# A nanobody against an ACT domain protein from Blastomonas

Target, an ACT domain protein from Blastomonas: MSCENWRFEVEAMIDPQSLLRVLGYFAQRSVVPDALQMRVGDDKMTISLTVSDLARAHALIVAAKLEQIVLVQSVRLDELEQTERERAAA

Starting nanobody, numbered sequentially along its chain: QVQLQESGGGLVQAGGSLRLSCAASGNIFSLDIMGWYRQAPGKEREFVAAIDNDEFKVYADSVKGRFTISRDNAKNTVYLQMNSLKPEDTAVYYCASEDGEYWGQGTQVTVSS

Structure prediction before any mutation:
């Protein structure tokens, strides 16, 4: 009913644990991302996750809790249109 | 199956307070995140507040500092304490489960000038 598709853009310290901590939280919530991309830049890692069919309350809690991870510097949460979800899942 | 029932709405003057309740019943074992949303006439439904089983809370910017979400897991009830109410808070308030699968019928809150 009021479920949407989301992109989480996580900026984290360059650390072997950063990706694991982020993915572990999604696993804890029983959420399987549709897509995952990670890039290591000069000063930080960027972890981008696409998630389908997640209520806004749920997405907001997840984003806020991801920001509490000590290795995470910031989280941006974007609501996606249906077309973007289909492209990301492919 | 989960049923959600809101109560506590009504008419209140600006500056006043109301406390909304959302009672959950049925197969509620897996409910972790619960949320409050609201919809004013002619507007899209908007997020108000959410709470998880650890009582971690998030709020929309428009209500932060005025509204408090809480829960009583023994009663399977989520509350929304609304203080310093403004006419802009007038809406039907809905309680919803974490995946949006279950919604209450809503309770009207009307804040007069």
């Amino acid at each position: 009913m009021s479920c949407e598709n989301w992109r989480f853009e996580v900026e984290a310290m360059i650390d072997p644990q950063s990706l694991l901590r982020v993915l572990g939280y999604f696993a804890q919530r029983s959420v399987v991302p549709d897509a995952l991309q990670m890039r290591v830049g000069d000063d930080k890692m960027t972890i981008s996750l696409t998630v389908s069919d997640l209520a806004r309350a749920h997405a907001l809690i997840v984003a806020a809790k991801l920001e509490q991870i000590v290795l995470v510097q910031s989280v941006r949460l974007d609501e996606l249109e249906q077309t973007e979800r289909e492209r990301a899942a492919a | 199956q989960v049923q959600l029932q809101e109560s506590g709405g009504g008419l209140v003057q600006a500056g006043g307070s109301l406390r909304l309740s959302c009672a959950a019943s049925g197969n509620i074992f897996s409910l972790d995140i619960m949320g409050w949303y609201r919809q004013a006439p002619g507007k899209e439904r908007e997020f108000v507040a959410a709470i998880d089983n650890d009582e971690f809370k998030v709020y929309a910017d428009s209500v932060k500092g005025r509204f408090t979400i809480s829960r009583d897991n023994a009663k399977n009830t989520v509350y929304l304490q609304m203080n310093s109410l403004k006419p802009e808070d007038t809406a039907v308030y809905y309680c919803a489960s974490e995946d949006g699968e279950y919604w209450g019928q809503g309770t009207q809150v009307t804040v007069s000038s």

Every structure and outcome here is a computed prediction, and none comes from a binding measurement.

## CDR1, CDR3 and the target's Arg29 and His58

Trial 1 applies D32W+I33Y+A50F+D99G to the starting design, the first incumbent, and the variant is predicted to bind far more weakly. In the incumbent, Asp32 of CDR1 forms a salt bridge with the target's Arg29. Binder Ile33 packs against target Arg29, Ala57, His58 and Ile61, and Ala50 of CDR2 shares Ala57 and Ile61 with it. The variant has no reliable docked structure. Three new aromatic side chains may crowd this patch, but no single mutation can be blamed.

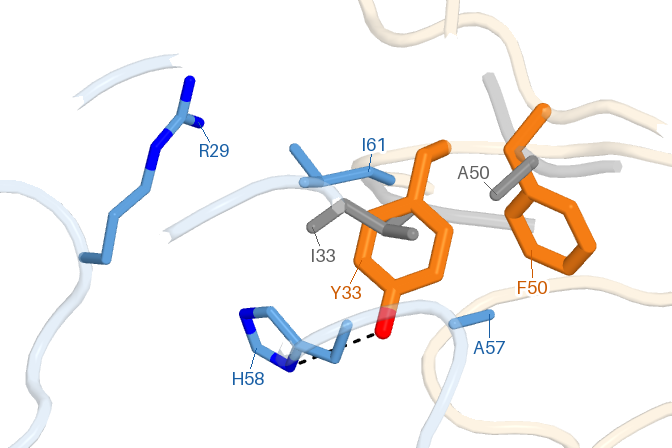
I33Y and A50F near target Arg29, Ala57, His58 and Ile61, with old side chains gray, new ones orange and target residues blue. In every panel, a dashed line is a polar contact in that particular model; the text follows the consensus of the predictions, so the two can differ.

Trial 2 makes E98G in CDR3, and predicted affinity increases. Binder Glu98 rests against the target's His58, whereas glycine only grazes Ala55, Ala57 and His58. Less contact does not itself explain the gain. Perhaps the glutamate pays to shed water without finding a charged partner, or glycine lets the loop settle. E98G is carried forward.

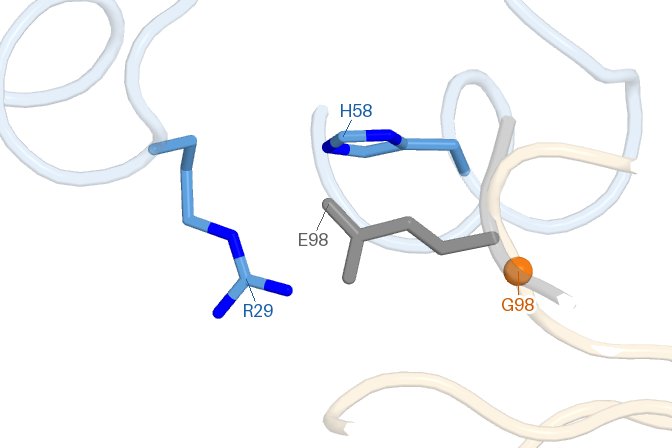
E98G beside target Arg29 and His58.

With D32G+I51L+G98P+E101N in trial 3, predicted affinity decreases sharply. Binder Gly32 cannot keep the salt bridge to target Arg29, while positions 51, 98 and 101 make little or no contact before or after. Elsewhere, binder Asp52 reaches target Ile61 and binder Asp99 gains a hydrogen bond to His58, but Ile33 loses Ala57 and Ala50 loses Ile61. The new contacts seem a poor exchange for the salt bridge and nonpolar packing.

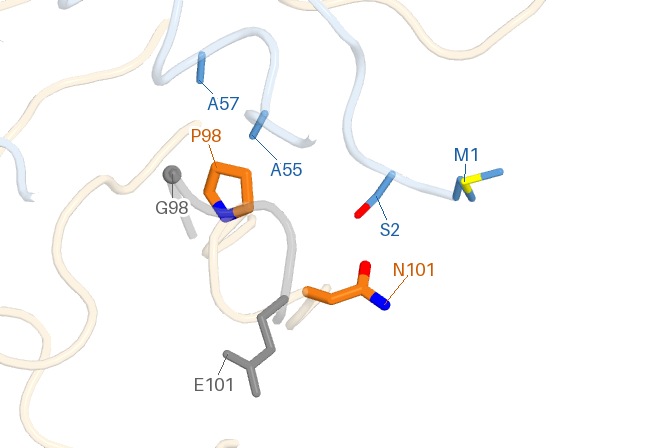
G98P and E101N with target Met1, Ser2, Ala55 and Ala57.

## CDR2 along the helix, CDR3 near Ala55

Trial 4 tests V58F in CDR2, which is expected to give a much weaker binder. The nanobody's Val58 sits against the target's Leu60 and Ile61. Phenylalanine keeps Leu60 but trades Ile61 for Ala64, and binder Phe56 now touches Ile61. Both side chains are hydrophobic, so the likely issue is shape: compact valine fits where a ring must reach farther along the helix.

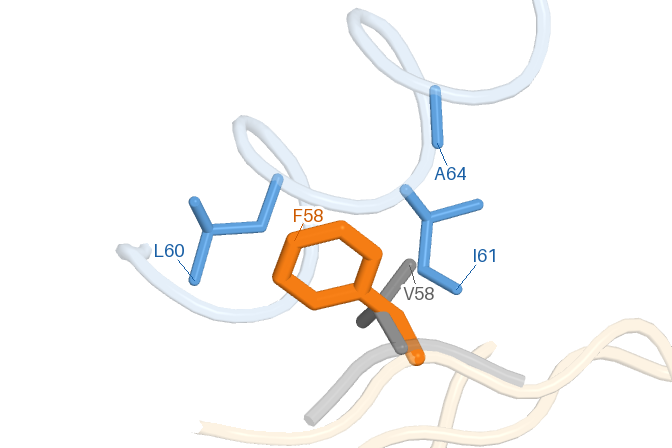
V58F against target Leu60, Ile61 and Ala64.

Trial 5 combines I51F+D52E+F56M+G98R and is predicted to bind much more weakly. The incumbent's Asp52 forms salt bridges with target Arg29 and Lys65, and its Phe56 lies on target Ala64, Lys65 and Gln68. The variant cannot be placed with confidence. Glutamate keeps the charge at 52 but moves it outward, and arginine brings bulk back to 98. Either could matter, as could the other mutations.

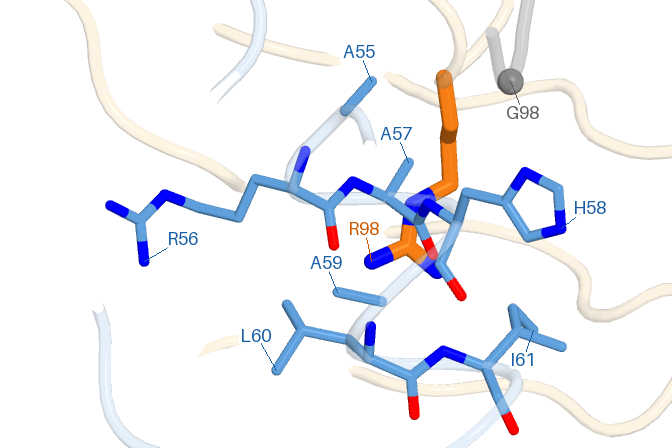
G98R near target Ala55 through Ile61, with the variant laid onto the earlier design's pose.

In trial 6, G100F causes a large decrease in predicted affinity. Gly100 of CDR3 only brushes the target's Met1 and Ala55, and with phenylalanine there the binding geometry becomes uncertain. A light contact need not mean spare room, and the ring may be too large for this spot.

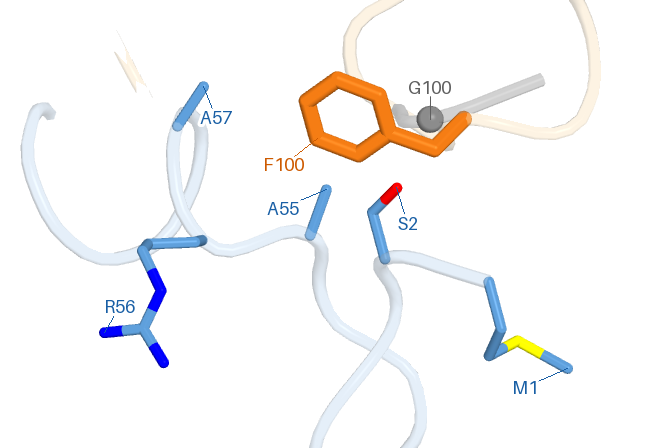
G100F with target Met1, Ser2, Ala55, Arg56 and Ala57.

Trial 7 makes D99W, also expected to yield a far weaker binder. Binder Asp99 makes only glancing contact with target Cys3 and Ala55, yet replacing it with tryptophan leaves no dependable model of the complex. The position plausibly suits a small polar side chain better than a broad indole ring.

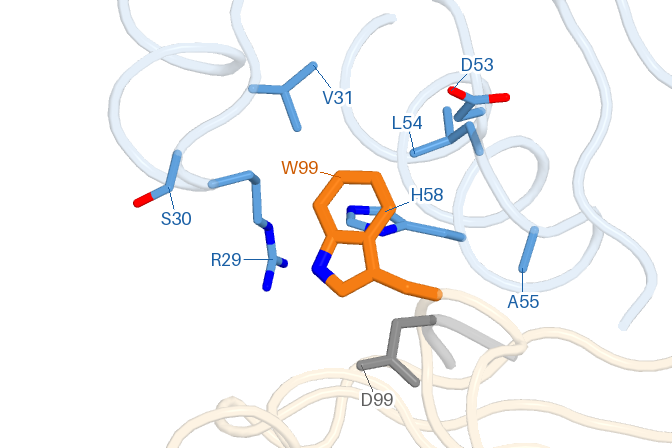
D99W near target Arg29, Asp53, Leu54, Ala55 and His58.

Trial 8, I51Y+F56Y+V58F+D99G, is predicted to bind far more weakly. The mutations alter the binder's packing along the helix from Leu60 to Gln68, and no convincing pose emerges. V58F is damaging alone in trial 4 and may be enough to account for this, so little can be learned about its companions.

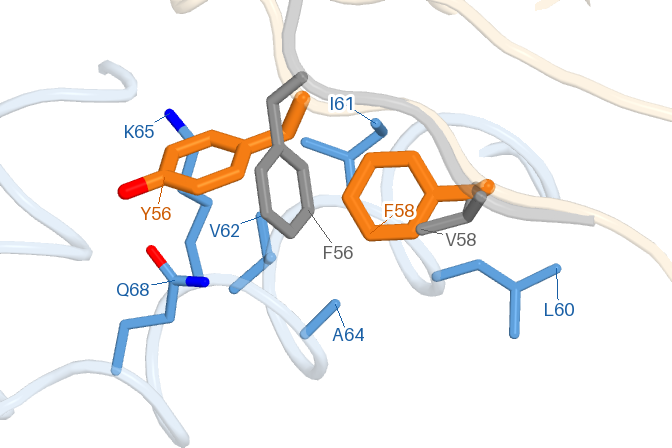
V58F and F56Y near target Leu60, Ile61, Ala64, Lys65 and Gln68, with the variant laid onto the earlier design's pose.

## The patch around Ala57 and Ile61

Predicted affinity decreases steeply with I33E in trial 9. Binder Ile33 covers target Ala57 and Ile61 and also touches Arg29 and His58. A glutamate might in principle pair with Arg29, but the variant finds no well-defined binding mode. Burying a charge against the nonpolar part of this patch probably costs more than such a pair could repay.

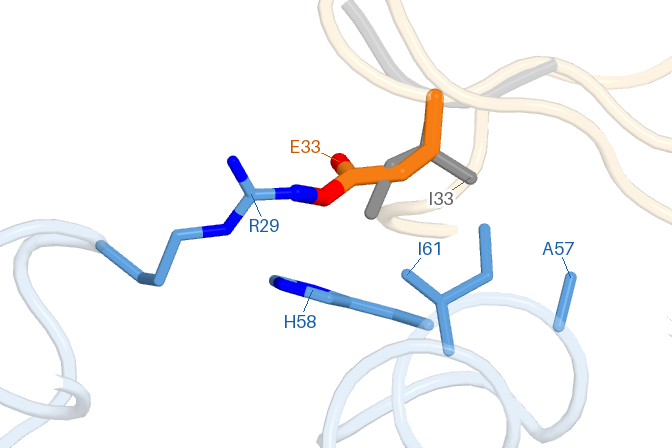
I33E among target Arg29, Ala57, His58 and Ile61.

Trial 10 introduces I33L+A50S+D54N+G98A, and the result is expected to be a much weaker binder. Each mutation looks conservative, yet together they leave the docking unresolved. Binder residues 33 and 50 both pack on target Ala57 and Ile61, so moving the branch of one and adding a hydroxyl to the other may spoil a shared fit. Binder Asp54 and Gly98 touch the target only lightly in this incumbent, though their mutations cannot be cleared.

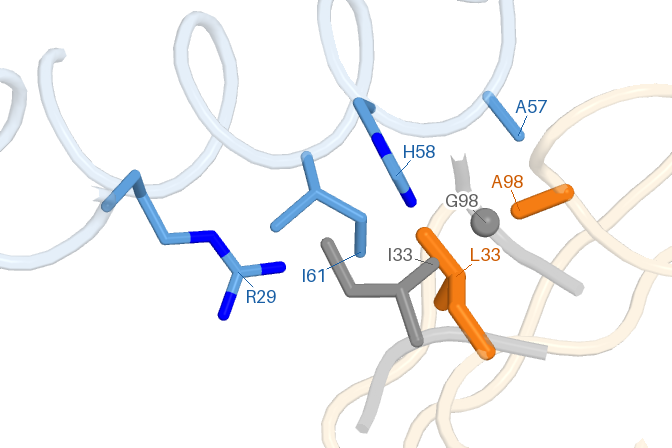
I33L and G98A with target Arg29, Ala57, His58 and Ile61.

Trial 11 tries I33F alone and is predicted to bind much more weakly. Phenylalanine preserves the nonpolar character of binder Ile33, but no trustworthy pose replaces the isoleucine's packing. Taken with I33E, this suggests that the site selects for size and shape as well as hydrophobicity.

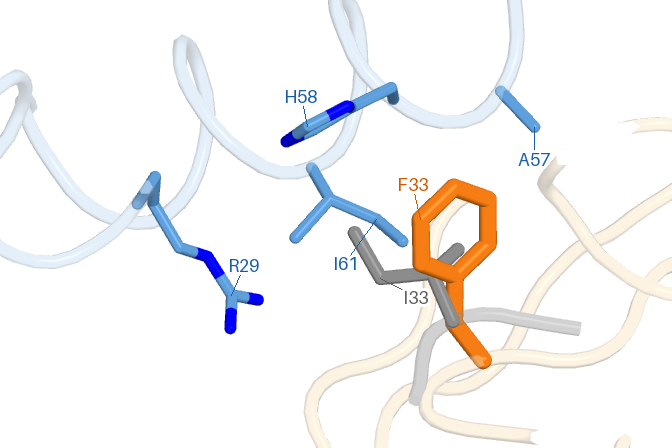
I33F facing target Arg29, Ala57, His58 and Ile61.

## CDR2 and the charges at Lys65 and Arg29

Trial 12 makes F56V in CDR2, and the variant is predicted to bind more tightly. The binder's Phe56 spans target Ala64, Lys65 and Gln68, while valine keeps only Lys65. Meanwhile binder Asp52 comes to rest against Ile61. Trimming the ring may let the loop sit better on the helix, leaving a short nonpolar group beside the lysine's hydrocarbon stem. F56V joins E98G in the incumbent.

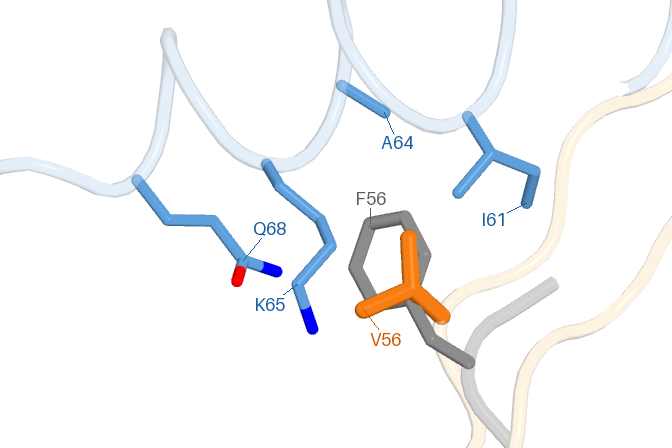
F56V alongside target Ile61, Ala64, Lys65 and Gln68.

For D32T+I33V+A50V+D54V in trial 13, predicted affinity decreases greatly. The binder loses the salt bridges from Asp32 to target Arg29 and from Asp54 to target Lys65. Its Val33 and Val50 still cover Ala57 and Ile61, although Val33 no longer reaches Arg29. The framework suffers too: Tyr37 loses its hydrogen bond to the backbone of target Ala57, and Phe47 loses target Arg56 and Ala57. The whole binder appears to shift, through mutations whose effects cannot be separated.

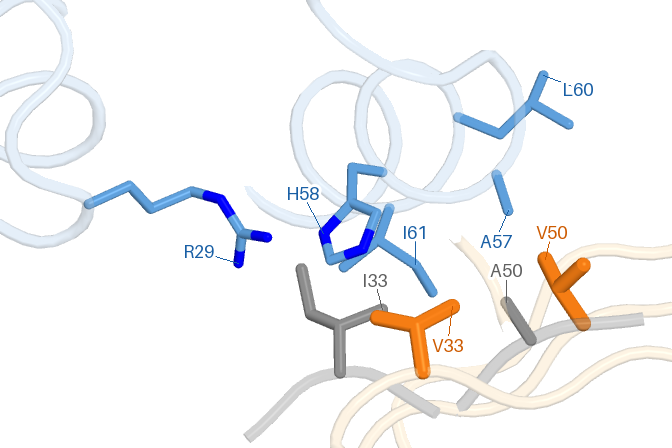
I33V and A50V with target Arg29, Ala57, His58, Leu60 and Ile61.

Trial 14 tests D54W, which is expected to make a weaker binder. The nanobody's Asp54 forms a salt bridge with target Lys65, a residue that tryptophan merely skims. The larger side chain thus gives up a charge pair and gains little packing, which probably explains the loss.

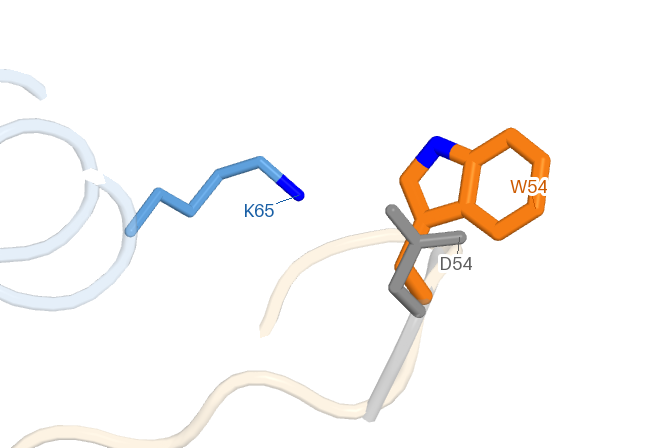
D54W next to target Lys65.

## CDR3 and the periphery of the interface

Trial 15 brings together I28T+M34V+D99N+G100N and is expected to be a stronger binder. Positions 28 and 34 of CDR1 make no lasting contact before or after. In CDR3, Asp99 only grazes the target, whereas Asn99 hydrogen-bonds to the backbone of target Asp53 and Ala55 and packs against target Leu54. Binder Asn100 turns a faint touch on Ala55 into packing.

Unlike a carboxylate, an amide can donate hydrogen bonds as well as accept them, which suits exposed backbone. The asparagines are therefore the likeliest source of the gain, though neither is tested alone. All four mutations enter the incumbent.

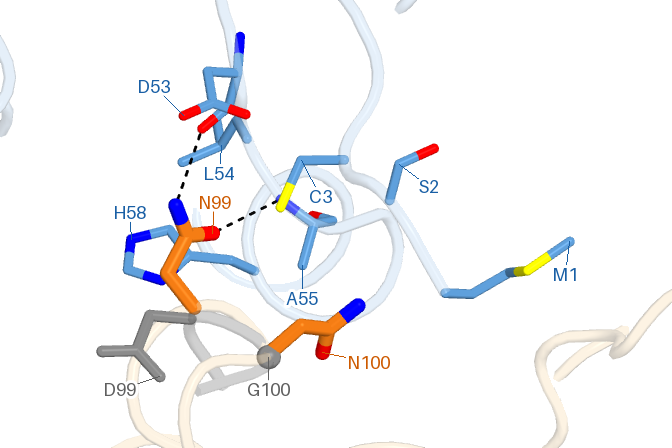
D99N and G100N near target Cys3, Asp53, Leu54, Ala55 and His58.

N53S in trial 16 leaves predicted affinity about the same. Neither asparagine nor serine at this CDR2 position keeps contact with the target, so swapping one small polar residue for another plausibly matters little. The incumbent retains Asn53.

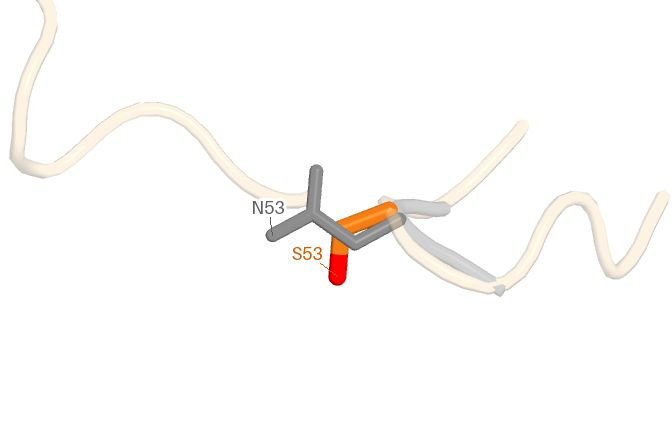
N53S, with no target residue close enough to be drawn.

Trial 17, A50V+V56E+V58F+N99S, is predicted to bind far more weakly. It alters the binder residues that pack on target Ala57, Leu60, Ile61 and Lys65, and removes the Asn99 amide. The complex cannot be modelled reliably. Since V58F is again present, the result cannot show whether binder Glu56 might pair with Lys65 or serine might stand in at 99.

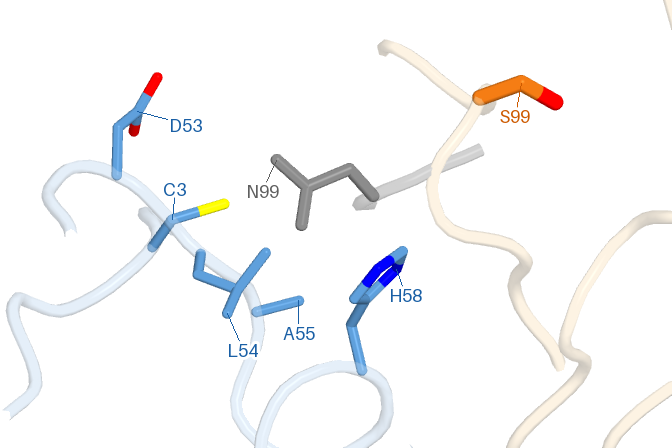
N99S near target Cys3, Asp53, Leu54, Ala55 and His58, with the variant laid onto the earlier design's pose.

Trial 18 makes F29G in CDR1, and predicted affinity is essentially unchanged. The binder's Phe29 has no steady contact with the target, and neither does glycine, which fits the lack of effect. The mutation is not kept.

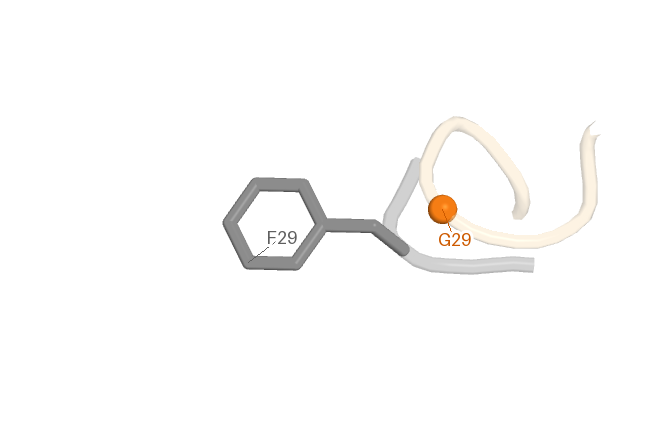
F29G, with no target residue near enough to appear.

## The interface as a whole

The best design is the incumbent from trial 15, carrying I28T+M34V+F56V+E98G+D99N+G100N. It is predicted to bind far more tightly than the starting nanobody, and its interface is modelled with confidence.

Final sequence: QVQLQESGGGLVQAGGSLRLSCAASGNTFSLDIVGWYRQAPGKEREFVAAIDNDEVKVYADSVKGRFTISRDNAKNTVYLQMNSLKPEDTAVYYCASGNNEYWGQGTQVTVSS

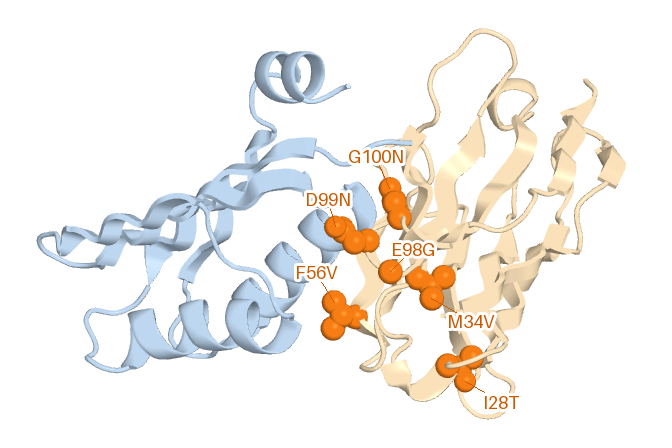
The whole final complex, with the target pale blue, the binder pale orange and side chains that differ from the start as orange spheres.

The predictions favor a close, mostly nonpolar fit over the target's Ala57, Leu60 and Ile61. Binder Ile33, Ala50 and Val58 supply compact side chains there, supported by framework Phe47 and by Tyr37, which hydrogen-bonds to the Ala57 backbone. Around this core, they favor acidic partners for the target's positive charges: binder Asp32 for Arg29, and binder Asp52 and Asp54 for Lys65. Of these, only Asp54 is tested in isolation.

Small residues are preferred at binder positions 56 and 98, namely valine and glycine, even though they touch less of the target. Asparagines at 99 and 100 appear well suited to the target's Asp53 to Ala55 stretch. The clearest things to avoid are a negative charge at binder position 33 and large aromatic side chains at 33, 54, 58, 99 or 100, each of which lowers predicted affinity on its own.